A protein surface that mixes charged side chains, nonpolar patches and exposed backbone poses a chemical problem: a binder must cover the nonpolar parts while replacing the hydrogen bonds that buried polar groups once made with water. The site considered here, on a bacterial RelE/ParE family toxin of a type II toxin-antitoxin system, spread these features over a helix, a loop and a strand. The binder was a nanobody.

Target sequence: MPLYTYVASYRGSTCAVQGSYSNYKGFAPQALAQIPDGALPGLTPAIRKDLAKAWGEWEQVPELSRVWRISFKVGDHEMIVYAVETRS

Starting nanobody: DVQLVESGGGLVQPGGSLRLSCAASGRSISNYYMGWFRQAPGKEREFIGAISPTGYVIYYALSEKGRFTISRDNSKNTLYLQMNSLRPEDTAVYYCAATTEGFFGLRNADYWGQGTLVTVSS

Predicted complex (target, then binder):
């Protein structure tokens, strides 16, 4: 299974988590659960619960291979997540 | 169980704004992921965006960045779509949808409204 790195940014904080999955999309709920409490301040349990089922279409980042991006509006802020296939 | 009724559609000039409402009855929508879709004549139904049960998480389709805003008021059991800077290509029937199965479930949601027509024309 490929290894994926997920880099999430929210309200000026950034964190990264990794996991091996069949593709970048099917992992989204599990990558979110691996983000430690407090790593993204303001990411409350209620928001995490909403996000667990809130994954949509990821955009492949132009001019980069094996990199995808998705964004959400979370409260008055944007949350951006990049997925990178770091090892095939 | 849940009935959804859209309103607020109509004729508007290019550059104008409209606010659509989706009033729910039968149950509270507070546990539902809600979304907006549209369908122009001769085209497939197009996803616009979705909002989580609490209203804190909102996802927009990439094609709709910046012009449309989704909100909800659970105390009024109502979902909203604010559309700004309207263009003729926004002409379509607009539908709301509801599910408990998350954003993935909206494309095959259990509950759909009947639609409201938006026409953008000079």
């Amino acid at each position: 299974m490929p290894l994926y790195t997920y880099v999430a940014s929210y309200r000026g904080s950034t964190c990264a988590v990794q996991g091996s999955y069949s593709n970048y999309k099917g992992f989204a709920p599990q990558a979110l659960a691996q983000i430690p409490d407090g790593a993204l301040p303001g990411l409350t349990p209620a928001i995490r619960k909403d996000l667990a089922k809130a994954w949509g279409e990821w955009e492949q980042v132009p001019e980069l291979s094996r990199v995808w991006r998705i964004s959400f509006k979370v409260g008055d802020h944007e949350m951006i997540v990049y997925a990178v296939e770091t090892r095939s | 169980d849940v009935q959804l009724v859209e309103s607020g559609g109509g004729l508007v000039q290019p550059g104008g704004s409209l606010r659509l409402s989706c009033a729910a009855s039968g149950r509270s929508i507070s546990n539902y992921y809600m979304g907006w879709f549209r369908q122009a004549p001769g085209k497939e139904r197009e996803f616009i965006g979705a909002i989580s049960p609490t209203g804190y998480v909102i996802y927009y389709a990439l094609s709709e960045k910046g012009r449309f805003t989704i909100s909800r008021d659970n105390s009024k059991n109502t979902l909203y779509l604010q559309m700004n800077s309207l263009r003729p290509e926004d002409t379509a029937v607009y539908y709301c949808a509801a599910t408990t199965e998350g954003f993935f479930g909206l494309r095959n949601a259990d509950y759909w409204g009947q639609g409201t027509l938006v026409t953008v024309s000079s």

Every structure and outcome described here was computed, and none was measured. Residues are numbered sequentially along each chain, not by an antibody scheme. Each round began from the parent, the best design up to that point.

## Round 1: Position 52

The first change was S to Q at position 52, in the binding loop CDR2, where serine touched and hydrogen-bonded to target D50. Owing to this change, the complex was predicted to weaken greatly, and the parent was kept. The variant could not be placed reliably, so crowding by the longer side chain was only a possible explanation.

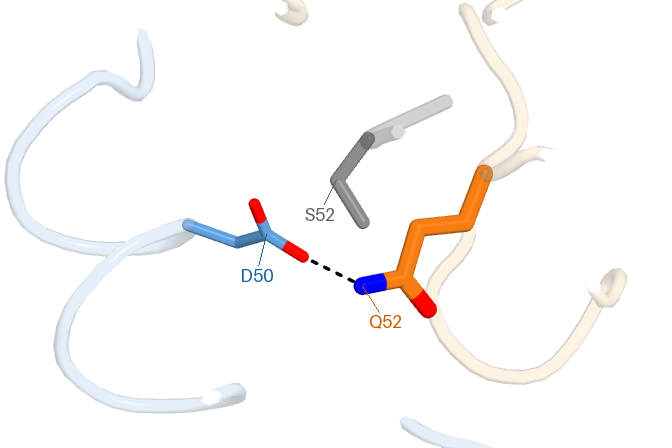
S to Q at position 52 beside target D50, with the old side chain gray, the new one orange and the target blue. The close-ups each come from a single predicted structure, whose polar contacts are dashed; only those that persist from model to model count as bonds in the text.

## Round 2: Position 58

I to E at position 58 altered a CDR2 residue that lay against target K73 and shared a backbone hydrogen bond with it. Predicted affinity stayed about level with the parent's, and the change was not adopted. Glutamate preserved both contacts, perhaps because its methylene groups could also rest along the lysine.

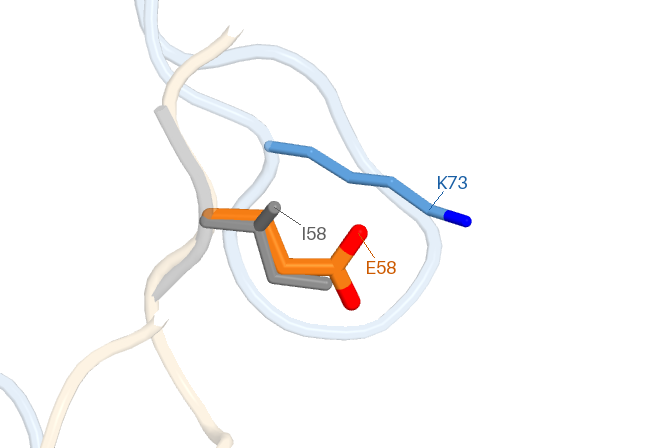
I to E at position 58, with target K73.

## Round 3: Position 103

In CDR3, F to M at position 103 replaced a residue that touched target A54 and bonded backbone to backbone with target K53. The model estimated that this boosted binding, and the variant became the parent. Methionine kept both contacts and also reached target W55, suggesting that a flexible chain fitted this loop better than a rigid ring.

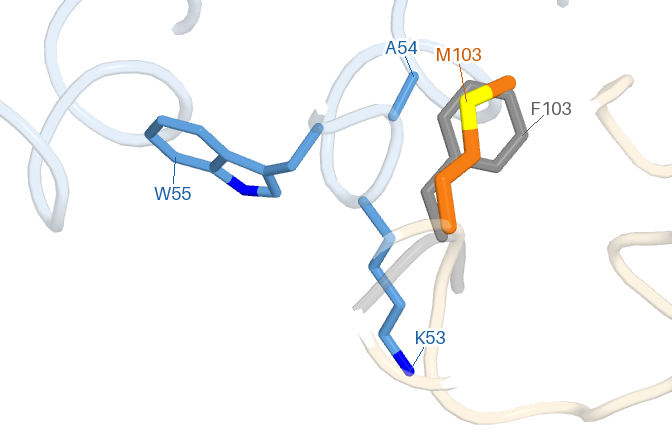
F to M at position 103, with target K53, A54 and W55.

## Round 4: Position 58

I to T at position 58 again replaced the isoleucine lying against target K73. Modeling suggested that the binder lost much of its affinity, and the parent stood. The backbone hydrogen bond survived, but the packing did not. Threonine was probably too short to cover the lysine as isoleucine and glutamate had.

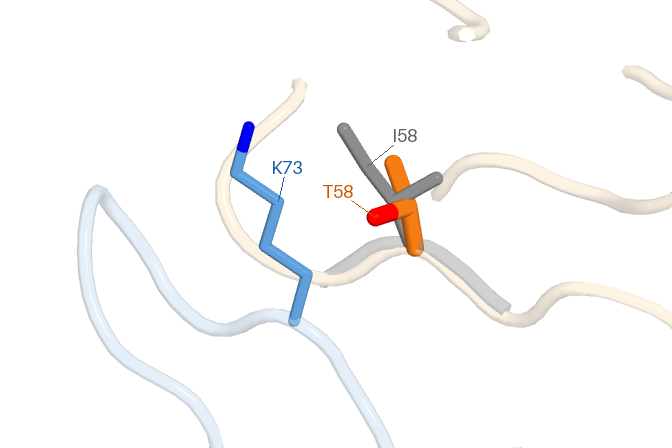
I to T at position 58, with target K73.

## Round 5: Positions 56, 58 and 103

Three changes came together: Y to I at position 56, I to T at position 58 and M to Q at position 103. In CDR2, Y56 had touched target I47 and bonded to the backbone of target G75, while I58 met target K73. Binder M103 had contacted target K53, A54 and W55.

Owing to these changes, the modeled complex weakened sharply, and all were discarded. Packing against target I47, K73 and A54 disappeared, as did the backbone bond to K53, although binder Y59 gained contact with target E57. Threonine had already been costly alone, so the share of the other changes was unclear.

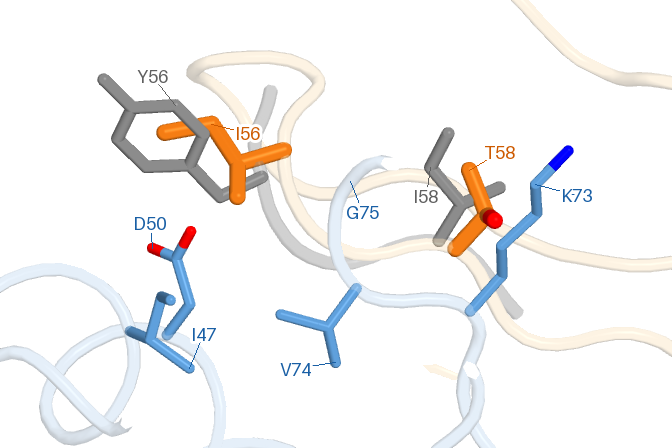
Y to I at position 56 and I to T at position 58, with target I47, K73 and G75.

## Round 6: Position 58

I to W at position 58 exchanged the isoleucine beside target K73 for a large aromatic residue. Predicted affinity fell far below that of the parent, which was retained. No dependable binding arrangement emerged; the indole ring may have been too bulky to lie along the target strand.

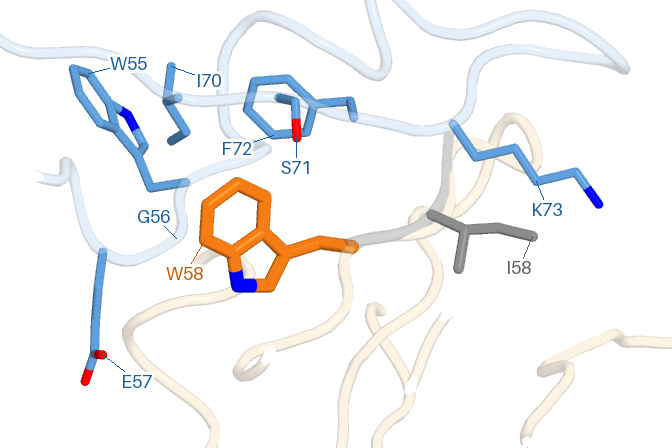
I to W at position 58, laid onto the parent's pose, with target residues including W55, F72 and K73.

## Round 7: Position 56

Y to L at position 56 replaced the tyrosine that touched target I47 and paired with the backbone of target G75. By the model's estimate binding improved, and leucine was carried forward. It made the same contacts, which therefore did not explain the gain. Its shape may have suited target I47, a contact that isoleucine had missed in round 5.

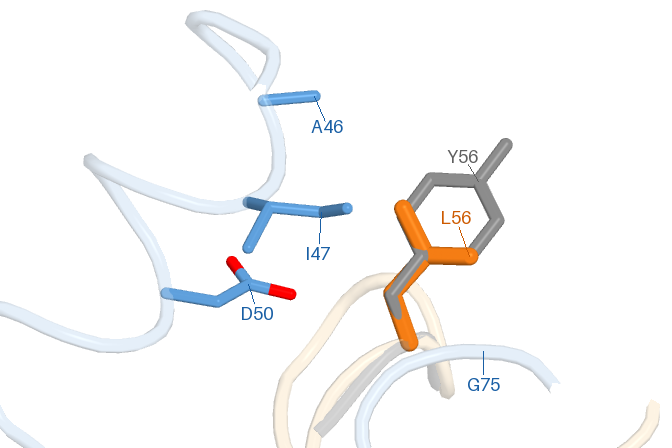
Y to L at position 56, with target A46, I47, D50 and G75.

## Round 8: Positions 33, 104 and 105

This round combined Y to N at position 33, F to P at position 104 and G to K at position 105. In CDR1, Y33 had bonded to the backbone of target D50 and leaned on target K53. In CDR3, F104 had touched target W55, while G105 had no lasting contact.

Modeling suggested that the binder lost affinity, so the parent remained. Binder N33 only grazed target K53, P104 still met target W55, and K105 found no steady partner. Losing the tyrosine's contacts was a plausible cause, though no change was isolated.

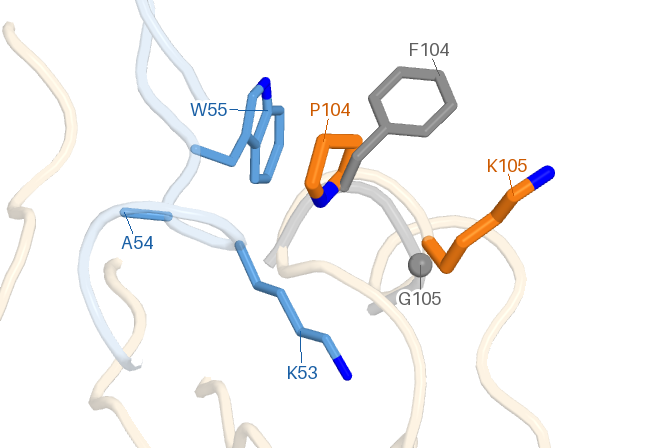
F to P at position 104 and G to K at position 105, with target K53, A54 and W55.

## Round 9: Position 52

S to F at position 52 put a ring in place of the hydroxyl that bonded to target D50. With this change the complex was predicted to weaken, and serine was kept. Phenylalanine touched target D50, A54 and F72 but made no hydrogen bond. Binder V57 gained target V74, binder M103 traded target A54 for G56, and binder I58 no longer rested on target K73. The new packing apparently did not repay the losses.

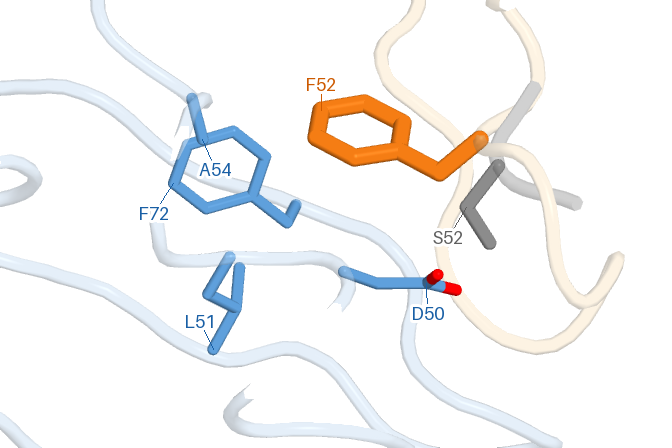
S to F at position 52, with target D50, L51, A54 and F72.

## Round 10: Position 103

M to Q at position 103, now made alone, replaced the methionine that touched target A54 and W55 and bonded to the K53 backbone. Computed affinity was greatly diminished relative to the parent, and the change was dropped. Glutamine touched target W55 and bonded to its backbone but lost the other two contacts, while binder Y33 picked up target A54. In this parent, a nonpolar chain seemed to seat CDR3 better than an amide.

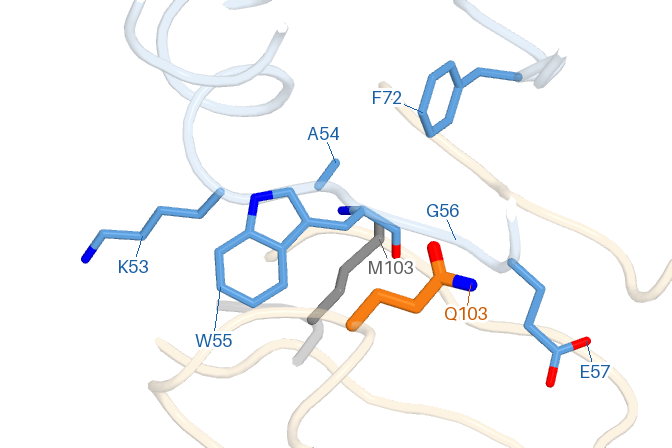
M to Q at position 103, with target residues including K53, A54 and W55.

## Round 11: Positions 33, 52 and 105

Y to N at position 33, S to F at position 52 and G to K at position 105 were made together. Binder Y33 and S52 had both hydrogen-bonded to target D50, and Y33 had also touched target K53; G105 had no regular partner. The model estimated that the combination boosted binding, and it became the parent.

Binder F52 now lay against target D50, A54, W55 and F72. Binder N33 and N31 hydrogen-bonded to target K53, and framework F47 met target W55 and E57, while K105 remained unengaged. Binder I58 lost its packing on target K73, and M103 gave up target K53 and A54, lying instead against target G26.

Each change had previously appeared in a variant predicted to bind less well. The smaller residue at position 33 may have let the new ring settle, but no single change could be credited.

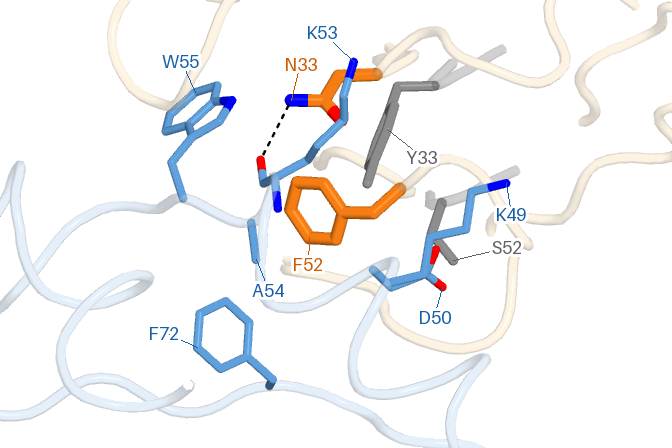
S to F at position 52 and Y to N at position 33, with target D50, K53, A54, W55 and F72.

## Round 12: Position 31

N to P at position 31 altered a CDR1 residue whose backbone bonded to target K53. Modeling suggested that the binder roughly retained its affinity, and the parent was kept. Proline made no persistent contact, and binder M103 left target G26, so both lost interactions probably contributed little.

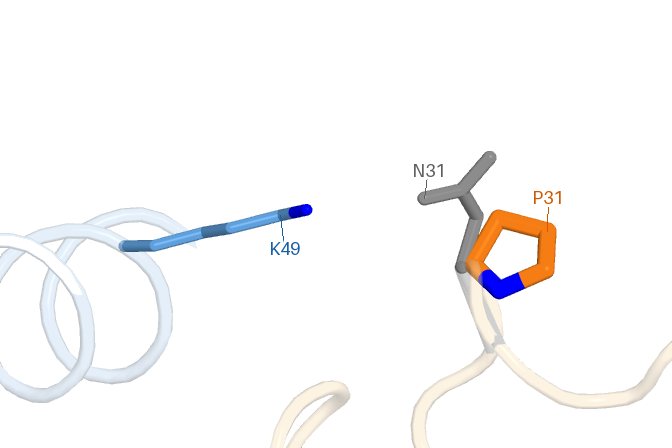
N to P at position 31, with target K49.

## Round 13: Position 103

M to D at position 103 placed a charge where methionine touched target G26. The modeled complex stayed about as stable as before, and methionine was retained. Aspartate merely brushed target W55, and binder F47 lost contact with target E57. The contrast with round 10 suggested that position 103 mattered less once it had left target K53 and A54.

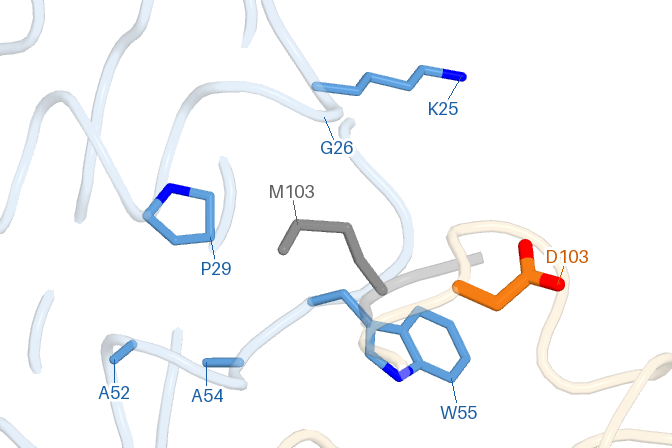
M to D at position 103, with target residues including G26, A54 and W55.

## Round 14: Position 55

G to N at position 55 added a side chain to a CDR2 residue whose backbone bonded to target D50. Predicted affinity dropped far below the parent's, and the change was rejected. Asparagine scarcely reached D50, and the binder shifted. Its N31 and N33 lost their bonds to target K53, and its F47 left target W55, although L56 and M103 gained packing on target G75 and A54, respectively. The loop may have required a backbone conformation best suited to glycine.

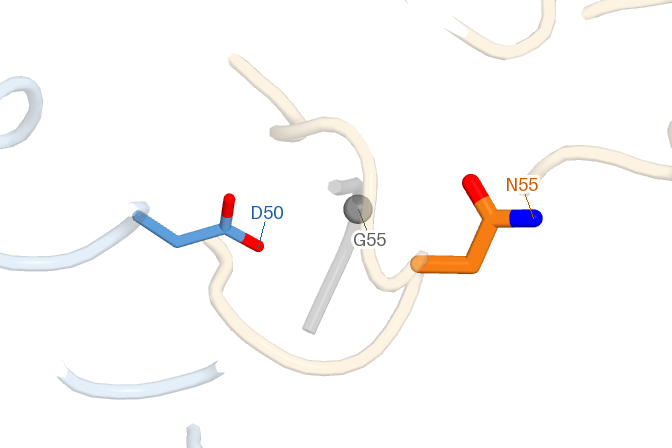
G to N at position 55, with target D50.

## Round 15: Position 55

G to T at position 55 put a branched residue in place of the same glycine beside target D50. The model estimated that this greatly diminished binding, and glycine stayed. No trustworthy pose was available to inspect, but the result was consistent with a tight turn that had little room for a side chain.

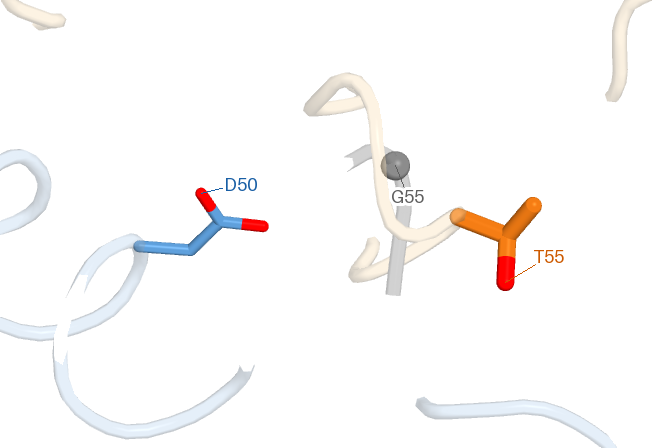
G to T at position 55, with target D50.

## Round 16: Position 55

G to Q at position 55 introduced a longer, flexible chain where glycine bonded to target D50. Modeling suggested that the binder lost affinity, though less severely than with asparagine or threonine, and the parent stood. Glutamine barely met D50. The bonds from binder N31 and N33 to target K53 and the F47 contact with target W55 again disappeared, despite new packing on target G75 and G56. Flexibility may have softened the cost of replacing glycine.

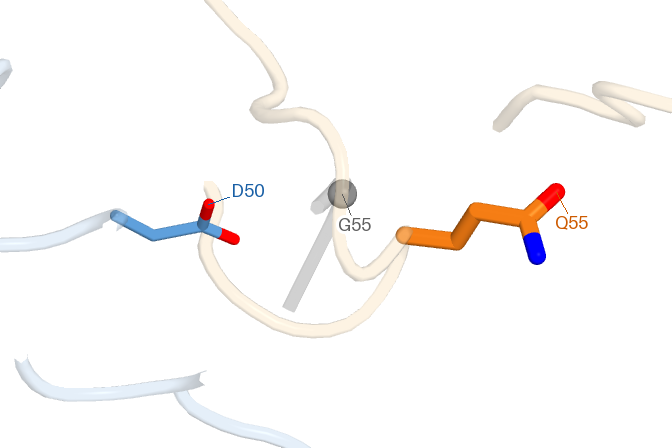
G to Q at position 55, with target D50.

## The resulting design

The best design was that of round 11, predicted to bind far better than the starting nanobody. It carried N33, F52, L56, M103 and K105.

Final sequence: DVQLVESGGGLVQPGGSLRLSCAASGRSISNYNMGWFRQAPGKEREFIGAIFPTGLVIYYALSEKGRFTISRDNSKNTLYLQMNSLRPEDTAVYYCAATTEGMFKLRNADYWGQGTLVTVSS

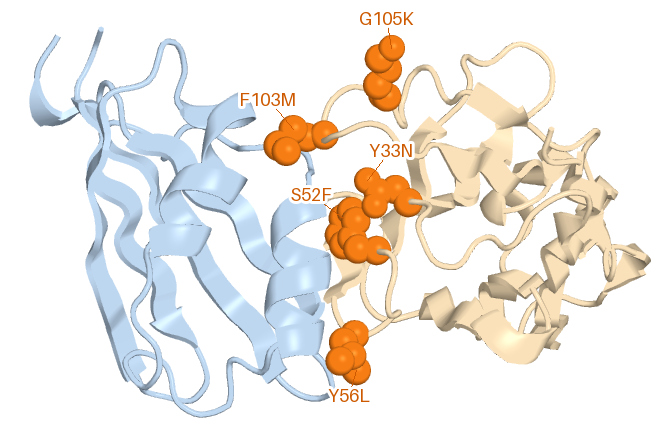
The whole final complex, with the target pale blue, the binder pale orange and side chains that differ from the start as orange spheres.

The predictions favored an interface carried by CDR2. Binder T54, G55, L56 and V57 surrounded target D50 with hydrogen bonds, and glycine was preferred to every replacement tried at position 55. Nonpolar packing flanked this polar center: leucine at position 56 met target I47, while binder F52, V57 and Y59 gathered around target F72. Phenylalanine at position 52 was favored only in the company of N33 and K105. Binder Y59 and R107 also engaged target E57, by hydrogen bonds and a salt bridge respectively, though neither was varied.

At binder position 58, which paired with the backbone of target K73, the predictions accepted isoleucine or glutamate and disfavored short threonine and bulky tryptophan, at least in the earlier parents. Flexible, nonpolar methionine was preferred at position 103 while it lay against target A54 and W55, although aspartate was tolerated later. The other changes to avoid, on these predictions, were adding a side chain at position 55 and enlarging position 52 on its own.